# Mutating a minibinder against a clostridial phosphoribosyltransferase domain

The target was a phosphoribosyltransferase domain-containing protein from Clostridia.

Target sequence: MYKDREEAGDELARVLQDYKNDESTLVLAIPRGGAVIASRISKALGIPWDFVVPKKIGAPHNPELAIGVVMQDGSVIVNENARFFLEVNESYLQQEKQRLYKEIQRRMQLYRKDRPYPELKDKRIILTDDGIATGFTVKGAIKFIRNKNPREIILAVPVAAPESLEELEPLVDRVVCPLRPRMFYAVGQFYEDFSQTTDEEVIRLFEKDSKGYDNLPSDK

Starting binder sequence: SEEIRRKIKIMTKLLRDFKLDLHEGLDRHRRQGEGVEAAERKFNEGMRKFDEHEATLDELEAAL

Predicted starting complex, target first:
Amino acid sequence: MYKDREEAGDELARVLQDYKNDESTLVLAIPRGGAVIASRISKALGIPWDFVVPKKIGAPHNPELAIGVVMQDGSVIVNENARFFLEVNESYLQQEKQRLYKEIQRRMQLYRKDRPYPELKDKRIILTDDGIATGFTVKGAIKFIRNKNPREIILAVPVAAPESLEELEPLVDRVVCPLRPRMFYAVGQFYEDFSQTTDEEVIRLFEKDSKGYDNLPSDK
Amino acid sequence: SEEIRRKIKIMTKLLRDFKLDLHEGLDRHRRQGEGVEAAERKFNEGMRKFDEHEATLDELEAAL
């Protein structure tokens, strides 16, 4: 049980000390809650952080059920088995891809303004979030990052559903996850305070934490 | 039977993910305090559908 996202981030930072002040390491957070985690890791280890913004494509009649994920470069992962069972047509997927891509770009602009996105090639990437339930958005983030030819991908989250973590483990080079409870219903279950992180807080953390890292190599 | 085993594996994963998504949705609405009654109805209906599919899965496994 974590008190809040700040405590969970501090716990992760303690396990990640080997990366302290490493000039080739970058933390990528899935917003919004993941930004709080990344901010604590960044501060403790003296390394920069940025965003990765996957958005799930919901099934037409069950929007909570993910049938795909759209990434910030416009690429898509489709769960073909779910698509087939639910008889989701290509037209729906294309419409949702375009809608969600626009939402991703708006959120990236809101948080990052005009900052160029960092180059991921040959870097050690620490991918983080406040917790993993199904892991489908995390899987999308991993594929996006892997396509940018990083040196390695480390998945670091405070808490995860064990079965989901098993599916993710072969996709990354290292997993750091201190809490792997057998009885898992929702991420918020493992936090005393899991109130919604606001856009204003995410913006403030990123602006504060970005100072001193303005000269990172750019992918764009 | 190999096809049946494959279908069982796919269906098991879809049902697990569906259950997690139902719980995440309900937890989110309860923490926000908005639309809680509607979210609870969707959760209860979803869980009834989950139970029906799980029983079907059990029947398929027993037929192996």

All structures and effects on binding described here were computed, and none has been tested by experiment.

Variant 1. Mutating Arg31 to His and Gln32 to Asn, on the binder's first helix, was predicted to be beneficial. His31 kept arginine's contact with target Phe194 and its hydrogen bond to the Gly188 backbone. The shorter Asn32 still bonded to target Gln196, now through that residue's backbone. Such similar contacts did not explain the gain, and neither mutation could be credited alone. Both entered the running best.

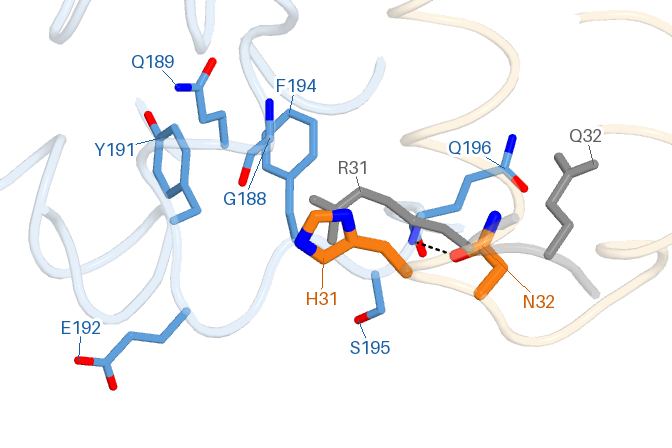
Arg31 to His and Gln32 to Asn near target Gly188, Phe194 and Gln196, with old side chains gray, new ones orange and target residues blue. Throughout, dashed lines are the polar contacts of just the one model drawn; the description keeps to bonds found in a majority of the models.

Variant 2. Leu20 to Trp with His23 to Met was expected to give a much weaker binder. Leu20 had rested against target Thr134, Phe184 and Tyr185. Tryptophan kept Thr134, reached Ala133 and Ala161 and hydrogen-bonded to the Phe184 backbone, but lost Tyr185. Met23 met target Tyr185 as histidine had. The indole ring may have been too bulky for a site that suited leucine.

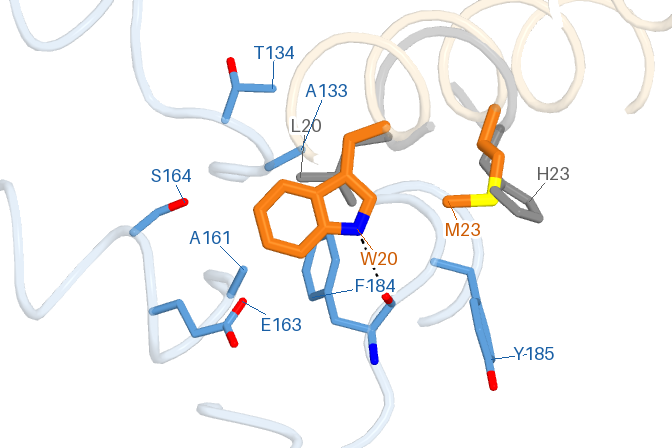
Leu20 to Trp and His23 to Met beside target Thr134, Phe184 and Tyr185.

Variant 3. Changing Leu14 to Ile and Arg16 to Trp was expected to reduce affinity. Leu14 had touched target Ala82 and Phe85, whereas isoleucine, which branches nearer the backbone, reached only Ala82. Trp16 merely grazed target Glu163, where arginine had offered close contact and a complementary charge. Either loss could have mattered.

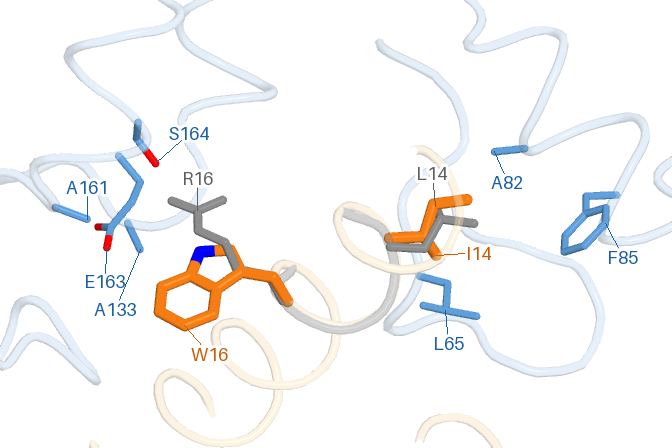
Leu14 to Ile and Arg16 to Trp with target Ala82, Phe85 and Glu163.

Variant 4. Ile10 to Met together with Phe18 to Tyr was predicted to be beneficial. The longer methionine added target Phe84 and Phe85 to isoleucine's contact with Asn81. Tyr18 retained the ring's contacts with target Glu64 and Leu65 and added a hydrogen bond to Asn62. Both changes were plausible contributors, and both joined the running best.

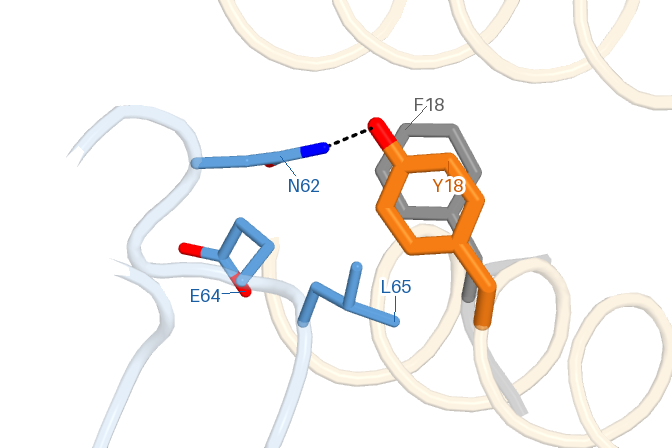
Phe18 to Tyr beside target Asn62, Glu64 and Leu65.

Variant 5. With Lys7 to Arg and Arg16 to Met, the design was expected to be a weaker binder. Arg7 touched target Phe85 as well as lysine's partner, Phe84, while binder Met10 lost both rings. Arg16 had contacted target Glu163 and formed a salt bridge with Glu167, but uncharged methionine found no lasting partner in this acidic patch.

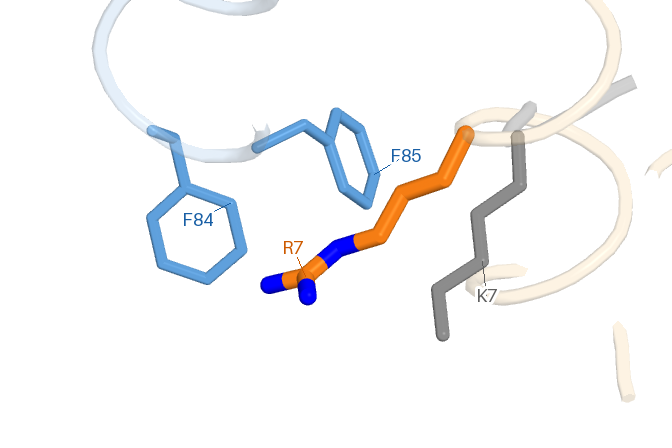
Lys7 to Arg near target Phe84 and Phe85.

Variant 6. Lys7 to Arg alone was predicted to be neutral. Arginine again added target Phe85 to the Phe84 contact, to no evident benefit. This pointed to the loss of binder Arg16 as the likely cost in variant 5. The running best kept Lys7.

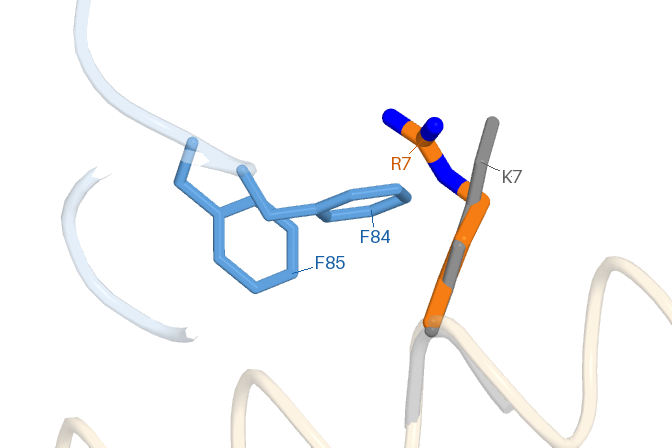
Lys7 to Arg with target Phe84 and Phe85.

Variant 7. Leu14 to Ser with Asp17 to Thr was predicted to be deleterious. Small, polar serine kept target Asn81 and Phe85 but lost Leu65 and Ala82, and binder Met10 and Met11 also slipped off Phe85. Thr17 touched target Thr134 as aspartate had. Poorer hydrophobic packing around position 14 was a likely cause.

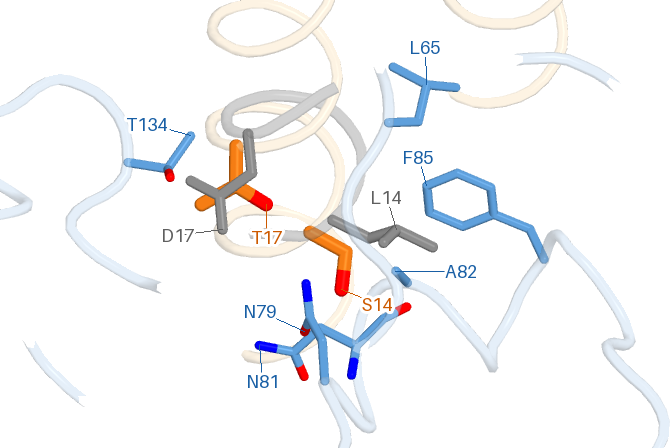
Leu14 to Ser and Asp17 to Thr among target Leu65, Ala82, Phe85 and Thr134.

Variant 8. Reduced affinity was expected from Met10 to Ile combined with Leu14 to Ile. Ile10 lost target Phe84, and Ile14 held Leu65 and Ala82 but lost Asn81 and Phe85. As in variant 3, isoleucine at position 14 missed Phe85, suggesting that shape mattered there as well as hydrophobicity.

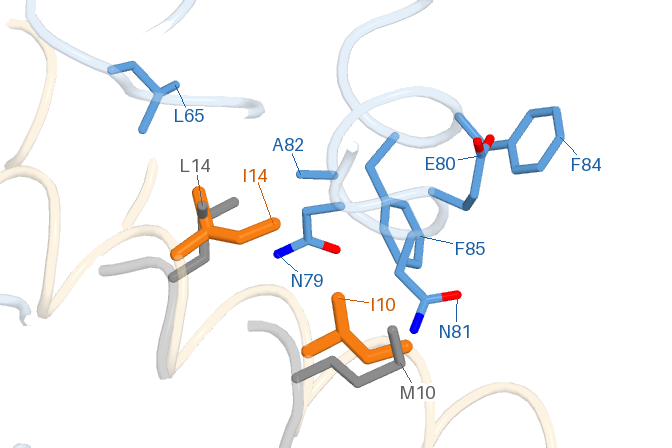
Leu14 to Ile and Met10 to Ile facing target Asn81, Ala82, Phe84 and Phe85.

Variant 9. His53 to Tyr, on the binder's second helix, was predicted to be neutral. Histidine had made no persistent target contact, and tyrosine only brushed target Asn62, Leu65 and Leu86, while binder Leu14 lost Phe85. The larger ring apparently added little, and His53 stayed.

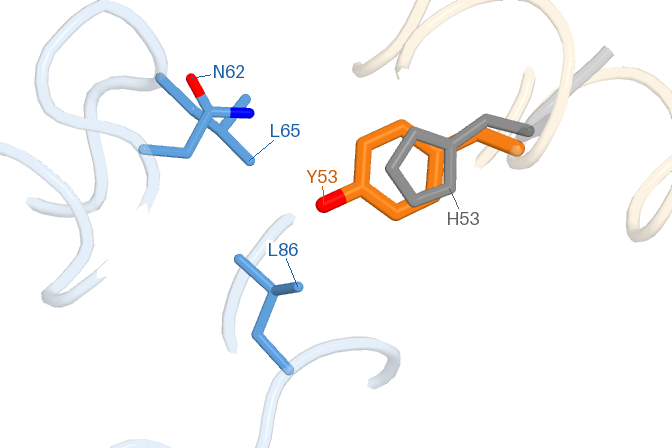
His53 to Tyr near target Asn62, Leu65 and Leu86.

Variant 10. Asp21 to Thr was expected to leave affinity about the same. A salt bridge with target Lys56 gave way to simple contact with Glu64. The bridge therefore seemed dispensable or compensated, though the running best retained aspartate.

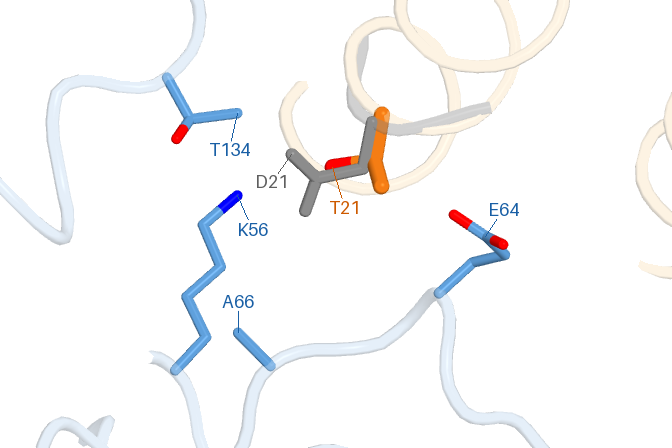
Asp21 to Thr with target Lys56 and Glu64.

Variant 11. Met10 to Ala was predicted to be neutral. Alanine still touched target Asn81 and Phe84, losing only Phe85. A long side chain seemed unnecessary here, which made Leu14 to Ile the likelier liability in variant 8. Met10 was retained.

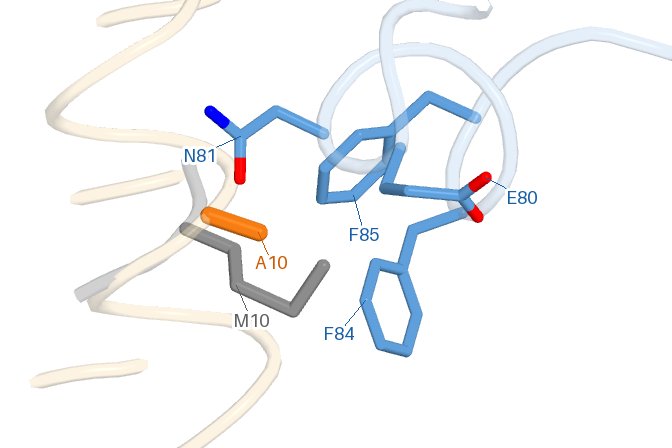
Met10 to Ala against target Asn81, Phe84 and Phe85.

Variant 12. Asp17 to Leu with Glu24 to Tyr was predicted to be strongly deleterious. Asp17 had touched target Thr134, while Glu24 had fitted against Ala133, Ala186 and Val187 and hydrogen-bonded to the Val187 backbone. The variant could not be placed reliably on the target, so its contacts were unknown. A bulky ring may have been unable to replace glutamate in this snug polar interaction.

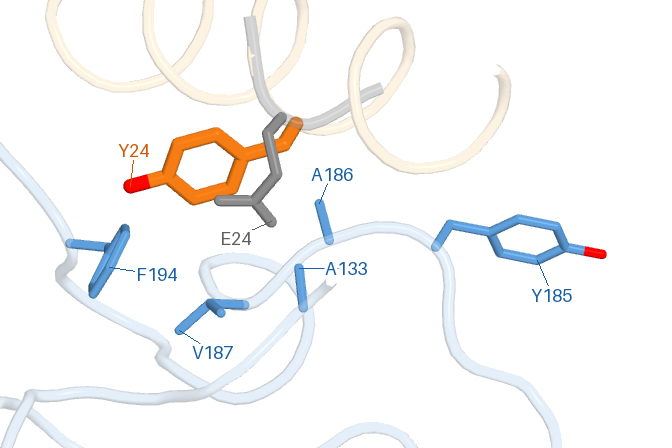
Glu24 to Tyr, overlaid on the earlier design's pose, near target Ala133, Ala186 and Val187.

Variant 13. A weaker binder was expected from Asp17 to Leu paired with Asn32 to His. Leu17 preserved the contact with target Thr134. His32 remained against target Gln196 but lost asparagine's backbone hydrogen bond, a possible cost. Since this variant could be positioned with Leu17 present, Tyr24 probably contributed to the larger decline in variant 12.

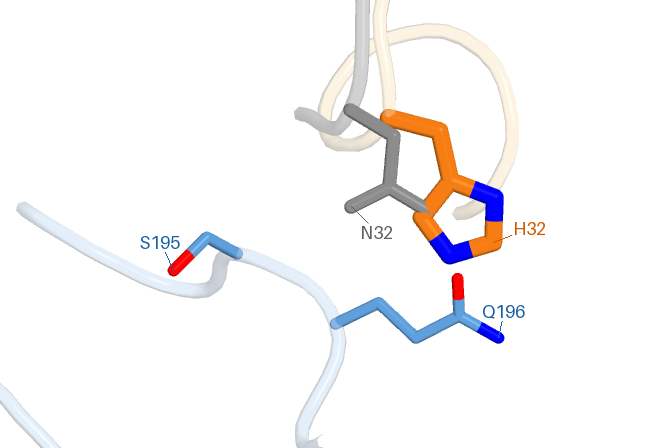
Asn32 to His beside target Ser195 and Gln196.

Variant 14. Asp17 to Leu with Leu20 to Ile was expected to reduce affinity. Both new residues touched target Thr134, but Ile20 traded Phe184 and Tyr185 for Ala133. Losing aromatic partners may have hurt. However, all the Leu17 variants were predicted to be weaker, so a cost from removing aspartate remained possible, although its contacts did not explain one.

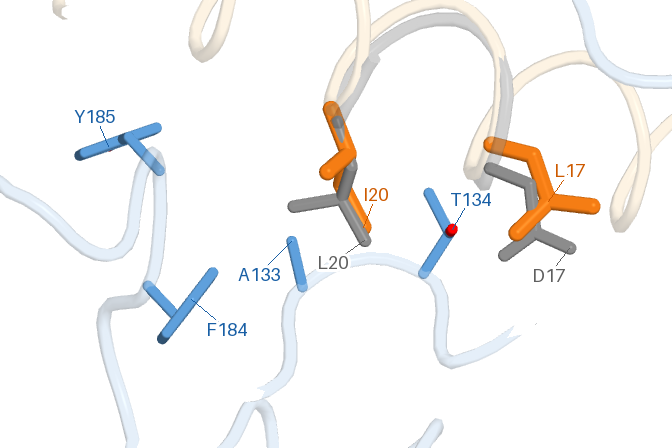
Leu20 to Ile and Asp17 to Leu with target Thr134, Phe184 and Tyr185.

Variant 15. Leu14 to Val with Asp21 to Tyr was predicted to be deleterious. The shorter valine only skimmed target Leu65 and lost Asn81, Ala82 and Phe85. Tyr21 exchanged the salt bridge to target Lys56 for contact with Glu64. Threonine had made that exchange harmlessly, which cast suspicion on Val14, though tyrosine's bulk could also have counted.

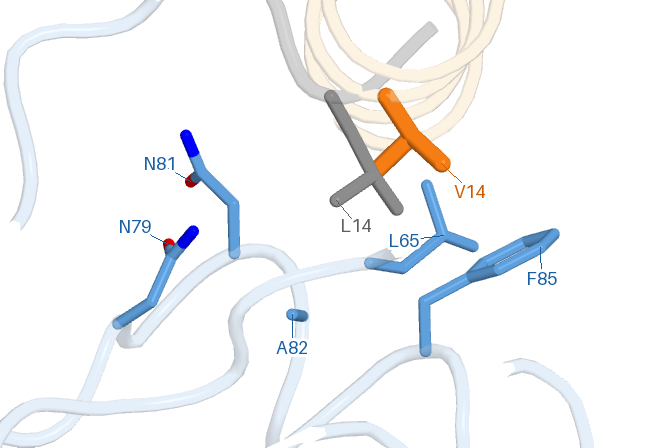
Leu14 to Val among target Leu65, Asn81, Ala82 and Phe85.

Variant 16. Tyr18 to Leu was expected to enhance affinity. Leucine gave up target Glu64 and the hydrogen bond to Asn62, kept Leu65 and gained Phe85. Binder Leu15 also reached Phe85, while Lys7 and Met10 left Phe84 and Met10 left Phe85. Closer packing between target Leu65 and Phe85 apparently outweighed these losses and binder Asp17's approach to the like-charged target Glu167. Leu18 entered the running best.

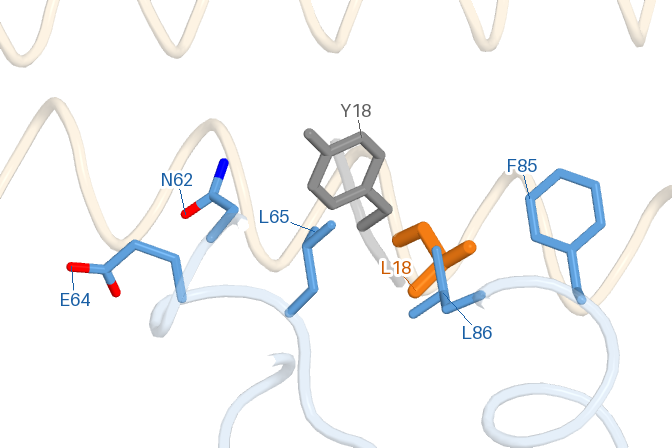
Tyr18 to Leu with target Asn62, Leu65 and Phe85.

Variant 17. Leu18 to Tyr with Glu54 to Met was expected to give a much weaker binder. Tyrosine regained target Asn62 and Glu64 but lost Phe85. The binder shifted, with Leu15 leaving target Phe85 and Arg16 leaving Glu163. Position 54, on the second helix, had no stable target contact with either side chain. Undoing variant 16 probably explained part of the decline, but an indirect effect of Met54 could not be excluded.

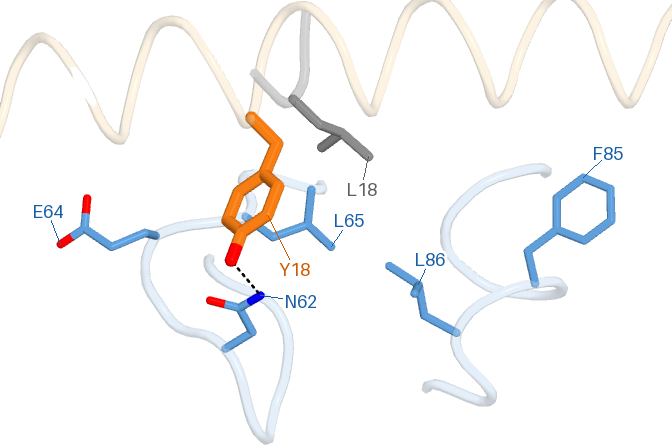
Leu18 to Tyr near target Asn62, Glu64, Leu65 and Phe85.

The best design overall was variant 16, which carried Met10, Leu18, His31 and Asn32. It was expected to be a much stronger binder than the starting design, and its interface was modeled with confidence.

Final binder sequence: SEEIRRKIKMMTKLLRDLKLDLHEGLDRHRHNGEGVEAAERKFNEGMRKFDEHEATLDELEAAL

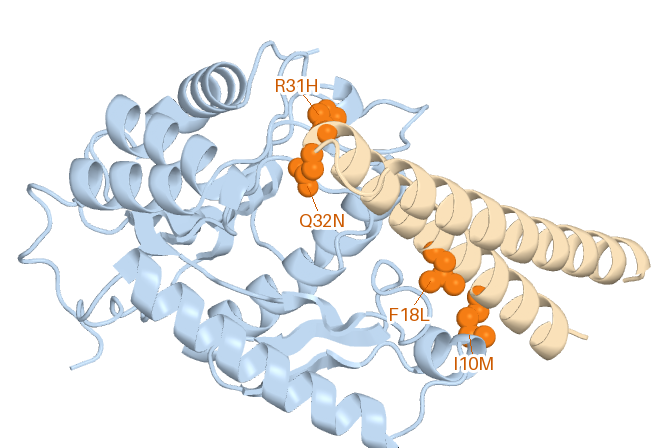
The final complex, with the target pale blue, the binder pale orange and side chains that differ from the start as orange spheres.

Against this target, the predictions favored a binder whose first helix carried most of the interface. They favored leucine at binder positions 14 and 18, covering target Leu65, Ala82 and Phe85, and at position 20, against target Thr134, Phe184 and Tyr185. Among polar binder residues, they favored Arg16 facing target Glu163 and Glu167, Glu24 bonding to the target's Val187 backbone, and the His31 and Asn32 pair beside target Phe194 and Gln196. Binder positions 7, 10, 21 and 53 each tolerated a single mutation without predicted gain.

The changes to avoid, mostly inferred from paired mutations, were small or β-branched residues at binder position 14, loss of the positive charge at 16, tryptophan or isoleucine at 20, and tyrosine at 24. Replacing Asp17 also warranted caution, although it was never changed alone.